# Reshaping a minibinder against a phage tail protein

The target was a phage tail protein from Streptomyces.

Target sequence: MGNLWIGPPGSMYEIDQAAKSFDRTADLGVSEFKSLGGRVTVTRNLAPVRRIKLSWDLLPPAQARALDRIARRIDHPGPVFLVDPASGNVLAPAQAAGRGEKGATGITGLGQWFRTGSSGTVAESTTAPGTFTFTAVDGGSAVAWGCVSTEGAVGDFPVSPGLQVSFRAPTAIAALGTAGVGIDFKKADGAYLSTTSASGPLVTGTVPAGAAYVTPTAKPGTAGTYSLAGACLTYGGTAADGVPGDGLPPMSVTGYSDTPGRPLPFRNFSLDLVEVSSATG

Starting binder sequence: MSEFRREYKRAAKELQRAGKRYVKSVKKAAAKSGGSSSAFAAAFALMGSPDAQEFQRAAEKFEQAYFRYYEEWYRERYEDYSYYDRRRR

Backbone model:
Amino acid sequence: MGNLWIGPPGSMYEIDQAAKSFDRTADLGVSEFKSLGGRVTVTRNLAPVRRIKLSWDLLPPAQARALDRIARRIDHPGPVFLVDPASGNVLAPAQAAGRGEKGATGITGLGQWFRTGSSGTVAESTTAPGTFTFTAVDGGSAVAWGCVSTEGAVGDFPVSPGLQVSFRAPTAIAALGTAGVGIDFKKADGAYLSTTSASGPLVTGTVPAGAAYVTPTAKPGTAGTYSLAGACLTYGGTAADGVPGDGLPPMSVTGYSDTPGRPLPFRNFSLDLVEVSSATG
Amino acid sequence: MSEFRREYKRAAKELQRAGKRYVKSVKKAAAKSGGSSSAFAAAFALMGSPDAQEFQRAAEKFEQAYFRYYEEWYRERYEDYSYYDRRRR
């Protein structure tokens, strides 16, 4: 079980103190609409907005200072990301289930899924609409995952140096026994830095200095058409089979408190976080 | 352990067994043809075979089981947490 990390890509700060509270809620987006005839219609959003409240007692001054700077956006103007040690899979929920909407794939560019090798095709299933597959045709066939924001924008998965990252291939690809997987590390400007890879369905690595983003990749190693369900990208642990996607939404600090915890240098600190669109970052 | 999580794990095991059988069929066919490029050609020739169809059916079963488990997991993580939060006030 890893520690909590919070901050912008490439500059997340690890908090090694156990939080006093770590409250998660979701705005389900339920609304009621009344017509002039008195009928009530209820709708529900498919992607609830997340809210997180964190608090710590007696944080060391250096950790409290780092959180203060993050909350005030002193060092970085964009959104922050939270590595939740209880989250087993930072892929988006639909993405982890192998599901997407029209436009979920890229052939040579970023998407929820895109071809990253010399061959292969990601496509929506003709028999099960909304589900996606990867067709491998030779040993160079490889597929990659992009990080999907709330408004559908796609980027690379944010990380910071020292964070452990682990990727496990989709269950159908892992079942082959011929799969290979990789984690591509990228700089803050998106430039390629290095790759950690493994033969087999699972790879784990530590984010190197200079990296701000990762792209997980998979090669089936056998020709065929494979479901993309069951992939797992985990921070601070080992990627496991069958872990539902929790996503890694960009967050905004909407409130914070930094008070003396005792007469000495320790601080009592709290943060209120809400999910936002990465497009505003 | 929930019923949906158990069903998901069973479907994952069935998919693993079907995948191993499919790969074994590909390796056997490739051995008759010789060479590594023969393995990919053999896999294409076996698309539509009984082993490939069984693997595809196991994958579809797994996807449905995963989705049911995901819905249960999501409700427990977010809806029950909100209930607990209300009681503390």

All structures and binding effects described here were predicted by computer rather than measured in a laboratory.

## 1. L15S

The binder's L15, in helix 1, rested against target T171 and A172. With serine in its place, the binder was predicted to bind worse, and the starting design remained the incumbent. The mutant could not be placed reliably on the target. Small, polar serine probably could not replace leucine's nonpolar packing.

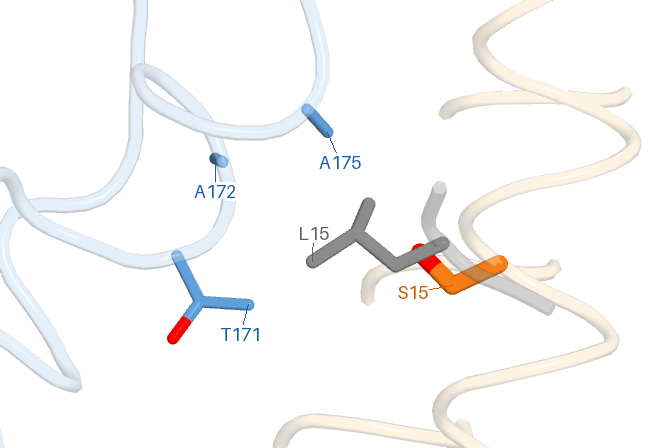
L15S laid onto the earlier pose, with the old side chain in gray, the new one in orange, and target T171, A172 and A175 in blue. Dashes in these pictures mark polar contacts in a single prediction; a bond that most other predictions lack is treated as absent in the text.

## 2. L15Y

The same leucine beside target T171 and A172 became tyrosine. By the model's reckoning, this mutant was a far weaker binder than the incumbent. Again no trustworthy pose emerged, and L15 stayed. Since smaller and larger polar replacements both fared badly, the site seemed to prefer a medium-sized hydrophobic side chain.

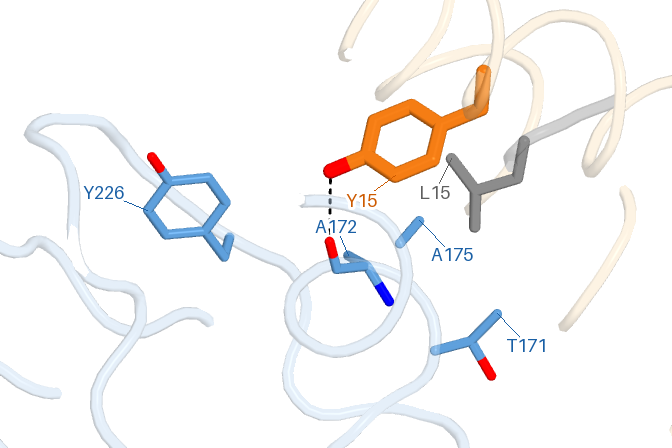
L15Y beside target T171, A172, A175 and Y226.

## 3. A43I

In helix 2, the binder's A43 touched target A223. Substituting isoleucine produced roughly equivalent predicted binding and was not kept. I43 found no lasting contact, and the binder shifted: its F40 left target G139, G221 and T222, while its Y66 reached target G242. The extra bulk apparently rearranged the interface without improving it.

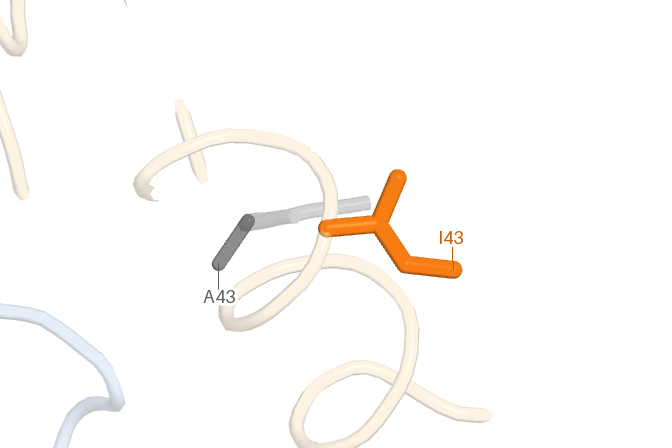
A43I, with the old binder laid onto the new pose.

## 4. Y66I and R87I

The binder's Y66, in helix 3, lay against target A96, A97, A229, G230 and P244 and hydrogen-bonded to the V243 backbone. Its R87, in helix 4, had no stable partner. With isoleucine at both positions, the binder was expected to bind far more readily, and it became the incumbent.

I66 only grazed target A229 and G230, while I87 settled on P93 and A94. In the shifted pose, binder Y70 left target P93, reached A96 and G242, and took over the V243 hydrogen bond. Binder Y69 lost target P244, and binder R77 moved away from the like-charged target R24. New nonpolar packing and reduced repulsion may both have helped, but neither substitution was tested alone.

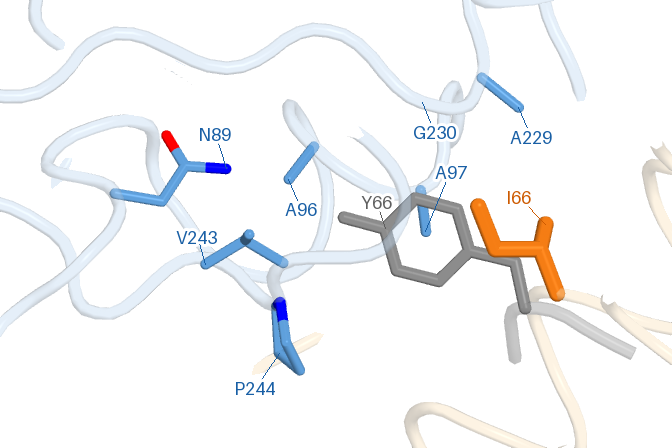
Y66I among target A96, A97, A229, G230, V243 and P244.

## 5. Q16Y

The binder's Q16, in helix 1, only brushed target A175. With tyrosine there, the binder was predicted to bind better, and this mutant became the incumbent. Y16 lay against target T171, A174 and A175 and hydrogen-bonded to R168 and D241. Tyrosine likely suited the site because its ring could cover small residues while its hydroxyl reached charged ones.

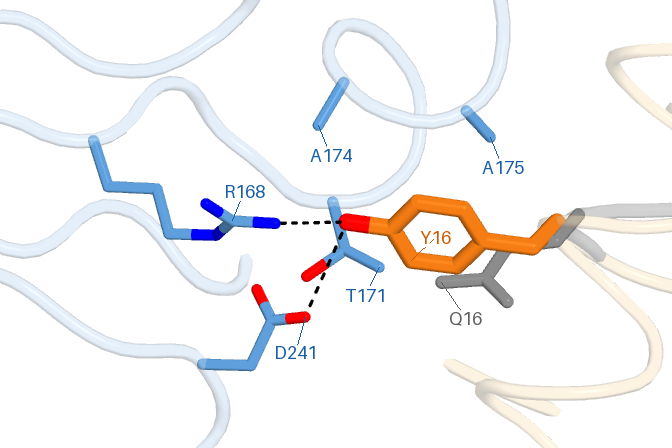
Q16Y with target R168, T171, A174, A175 and D241.

## 6. F40M

The binder's F40, in helix 2, spanned two target loops, V137 to G139 and G221 to A223. The methionine mutant was modelled as about as good a binder as the incumbent and was set aside. M40 retained target D138, T222 and A223, while binder R89 lost target E101. The ring's broader coverage seemed dispensable.

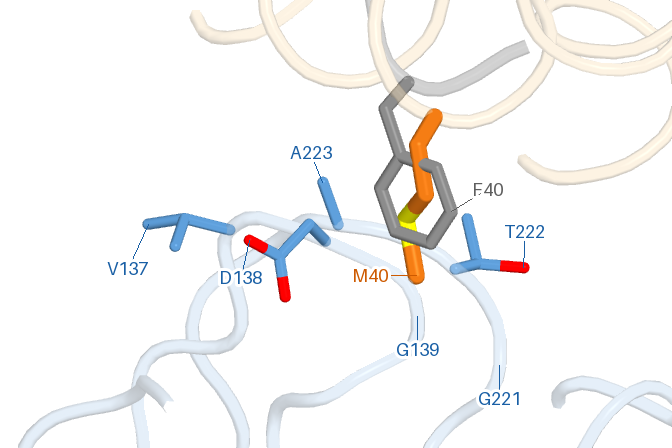
F40M between target V137 to G139 and G221 to A223.

## 7. L15N and F55Y

The binder's L15 touched target T171 and A172, and its F55, in helix 3, sat against target A172, L176 and Y226. Together, the substitutions produced far looser predicted binding and were dropped. No dependable pose was obtained. Both added polar groups to a largely nonpolar patch. The earlier losses at position 15 made asparagine a suspect, but the share owed to F55Y remained unknown.

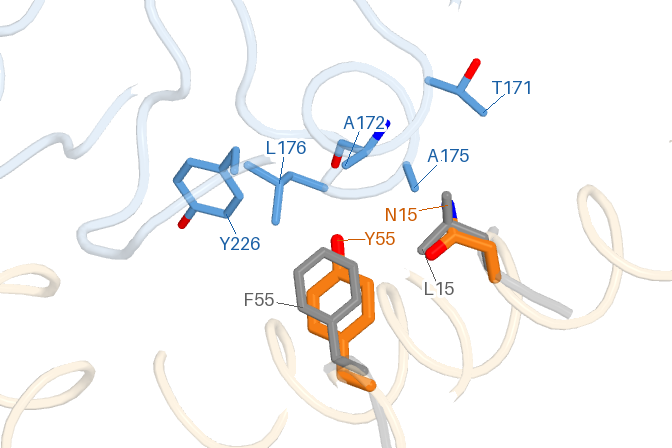
F55Y and L15N laid onto the earlier pose, near target T171, A172, L176 and Y226.

## 8. Y8H and K20V

In helix 1, the binder's Y8 leaned on target G242 and hydrogen-bonded to its backbone, while binder K20 skimmed target A175. The double mutant was expected to bind far less readily, so the incumbent stood. H8 still touched G242 but lacked the hydrogen bond, and V20 still skimmed A175. The pose moved, separating binder Y74 from target P244. The shorter histidine may have cost the binder an anchor, although valine could also have contributed.

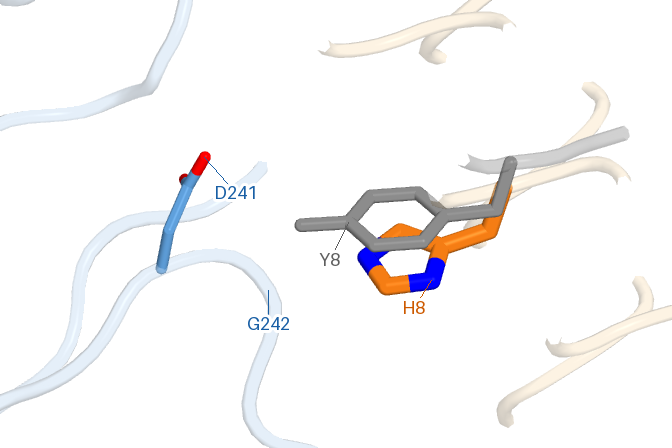
Y8H beside target D241 and G242.

## 9. K20R and R89K

The binder's K20 lightly touched target A175, and its terminal R89 rested on target E101. With both substitutions in place, predicted binding stayed about the same, and neither was kept. R20 hydrogen-bonded to the target's A175 backbone and reached G177, whereas K89 only brushed G100 and E101. Both changes preserved charge, and their effects may have been small or offsetting.

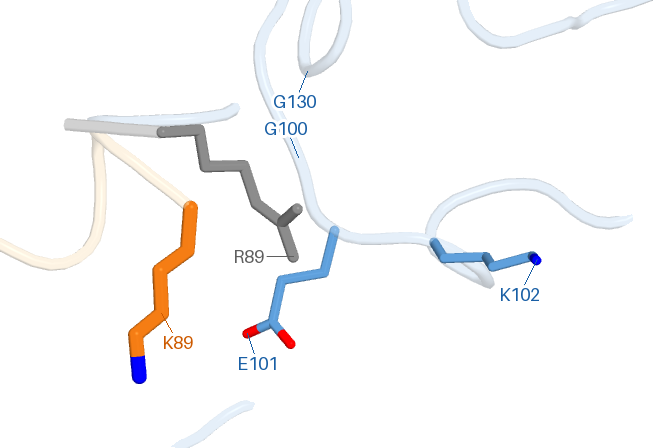
R89K near target G100, E101, K102 and G130.

## 10. F40M and Y84Q

The binder's F40 bridged the target loops around D138 and T222, and its Y84, in helix 4, lay on target P93. By the model's reckoning, this mutant was weaker than the incumbent, which stayed. M40 held only D138, and Q84 had no lasting partner. As the pose shifted, binder Y83 reached target P93 and A97, but binder V23 and R89 lost target T178 and E101, respectively. Because F40M alone had been neutral, the loss probably came from Y84Q or from the combination.

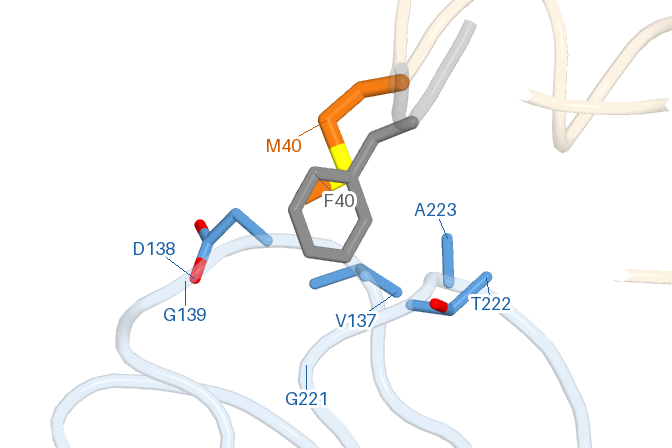
F40M with target V137 to G139 and G221 to A223.

## 11. F44A and D80G

The binder's F44, in helix 2, covered target V137 and A223, and its loop residue D80 touched target L28. Trimming both produced roughly equivalent computed binding, leaving the incumbent unchanged. A44 barely reached A223, and G80 made no stable contact. Binder Y81 and Y83 picked up target P48 and P93, perhaps in compensation, although binder R89 lost target E101.

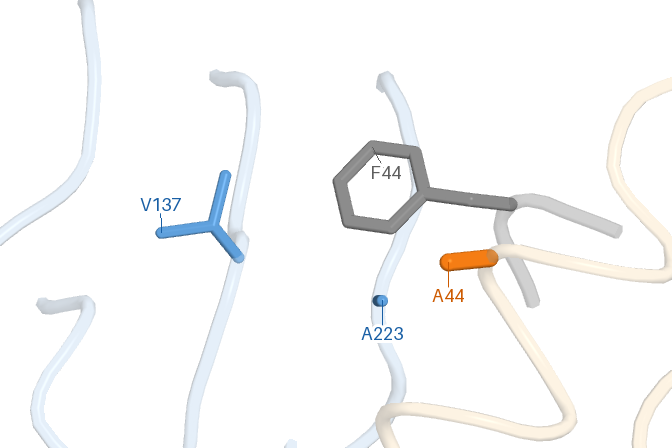
F44A beside target V137 and A223.

## 12. F40L and R89K

This mutant altered binder F40, across the target loops around D138 and T222, and binder R89, on target E101. It was expected to bind much as before and was not carried forward. L40 touched only target V137, K89 had no steady partner, and binder V26 reached target T222. Position 40 again seemed to tolerate a nonaromatic hydrophobic residue.

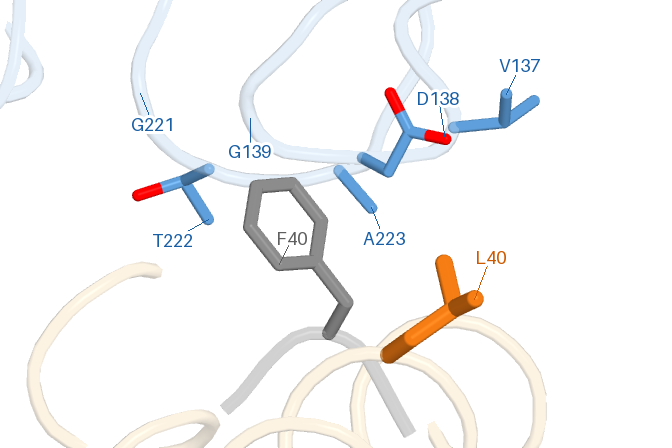
F40L near target V137 to G139 and G221 to A223.

## 13. V23I and A43S

The binder's V23, in helix 1, touched target L176 and T178, and its A43 touched target A223. With both substitutions, the binder was predicted to bind better and became the incumbent. I23 kept only T178, while S43 met target T222 and A223 and hydrogen-bonded to the A223 backbone. Binder Y22 gave up its own bond to that backbone, and binder Y84 left target P93. A small hydroxyl-bearing residue may have fitted this loop where isoleucine had not, but the gain could not be assigned to either substitution alone.

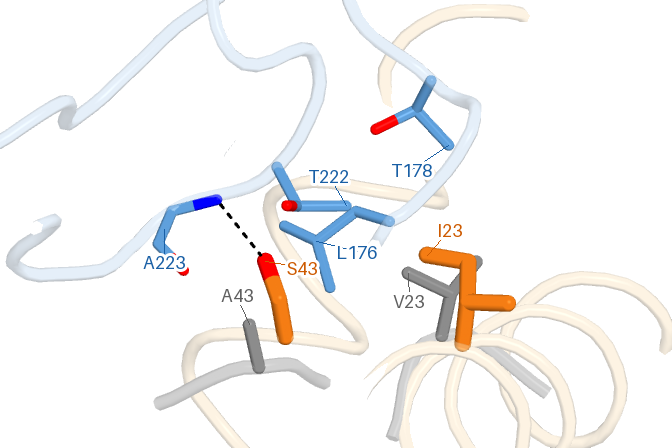
V23I and A43S with target L176, T178, T222 and A223.

## 14. E60Y and F62W

In helix 3, the binder's E60 grazed target T127, and its F62 sat against target T171 and A229. The mutant was modelled as a weaker binder than the incumbent and was discarded. Y60 found no lasting contact, while W62 added target S227. The pose shifted: target D241 exchanged its hydrogen bond with binder Y16 for one with Y8, and binder F55 lost target A172. The larger ring may have displaced its neighbours, though its effect was not separated from that of E60Y.

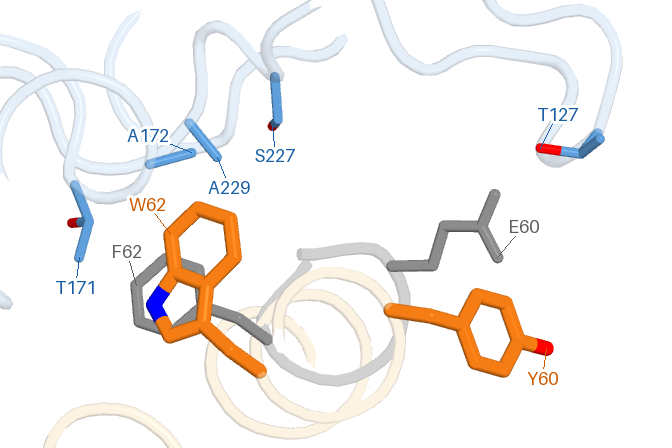
F62W and E60Y among target T127, T171, A172, S227 and A229.

## 15. F67W and R88K

The binder's F67, in helix 3, lay against target R99, and its R88, in helix 4, skimmed target A94, G100 and E101. The pair produced essentially equivalent predicted binding and was not kept. W67 added target A97, K88 had no stable partner, and binder R86 moved away from the like-charged target R50. These contacts did not explain why no gain followed.

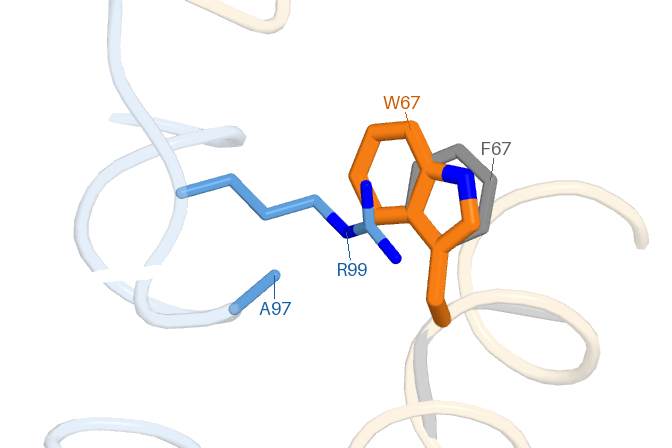
F67W beside target A97 and R99.

## The final design and what the predictions favored

The best design was mutant 13, carrying Q16Y, V23I, A43S, Y66I and R87I. It was predicted to bind far better than the starting design, with a confidently modelled interface.

Final binder sequence: MSEFRREYKRAAKELYRAGKRYIKSVKKAAAKSGGSSSAFAASFALMGSPDAQEFQRAAEKFEQAIFRYYEEWYRERYEDYSYYDRIRR

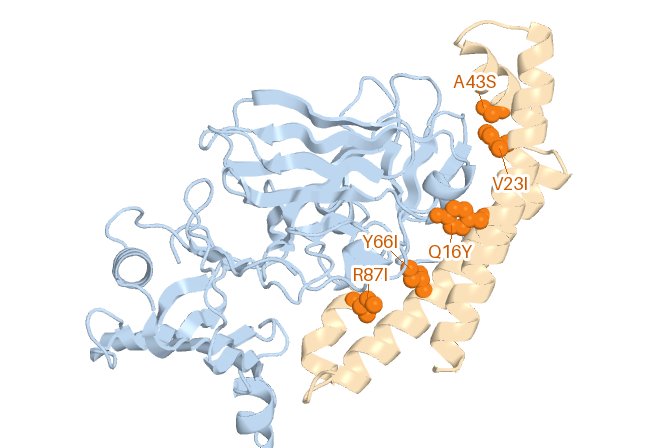
The final complex, with the target in pale blue, the binder in pale orange, and side chains that differ from the start as orange spheres.

The predictions favored nonpolar packing around the target's T171 to L176 helix, supplied by binder L15, F55 and F62. They also favored tyrosines that both packed and hydrogen-bonded: binder Y16 reaching target R168 and D241, and binder Y8, Y70 and Y74 along the target backbone from G242 to G245. Of these, only Y16 had its benefit isolated. Binder I66 and I87 were favored as a pair, though neither was a main contact in the final model, and so were I23 and S43, near target T178 and A223.

Binder positions 40, 44 and 67 were more forgiving, accepting other hydrophobic side chains in several mutants without a predicted gain. The predictions argued against polar replacements for L15, whether small or large, and against the combinations L15N with F55Y, Y8H with K20V, F40M with Y84Q, and E60Y with F62W. Added bulk or a new contact did not reliably improve predicted binding, so each substitution was best judged by its effect on the whole interface.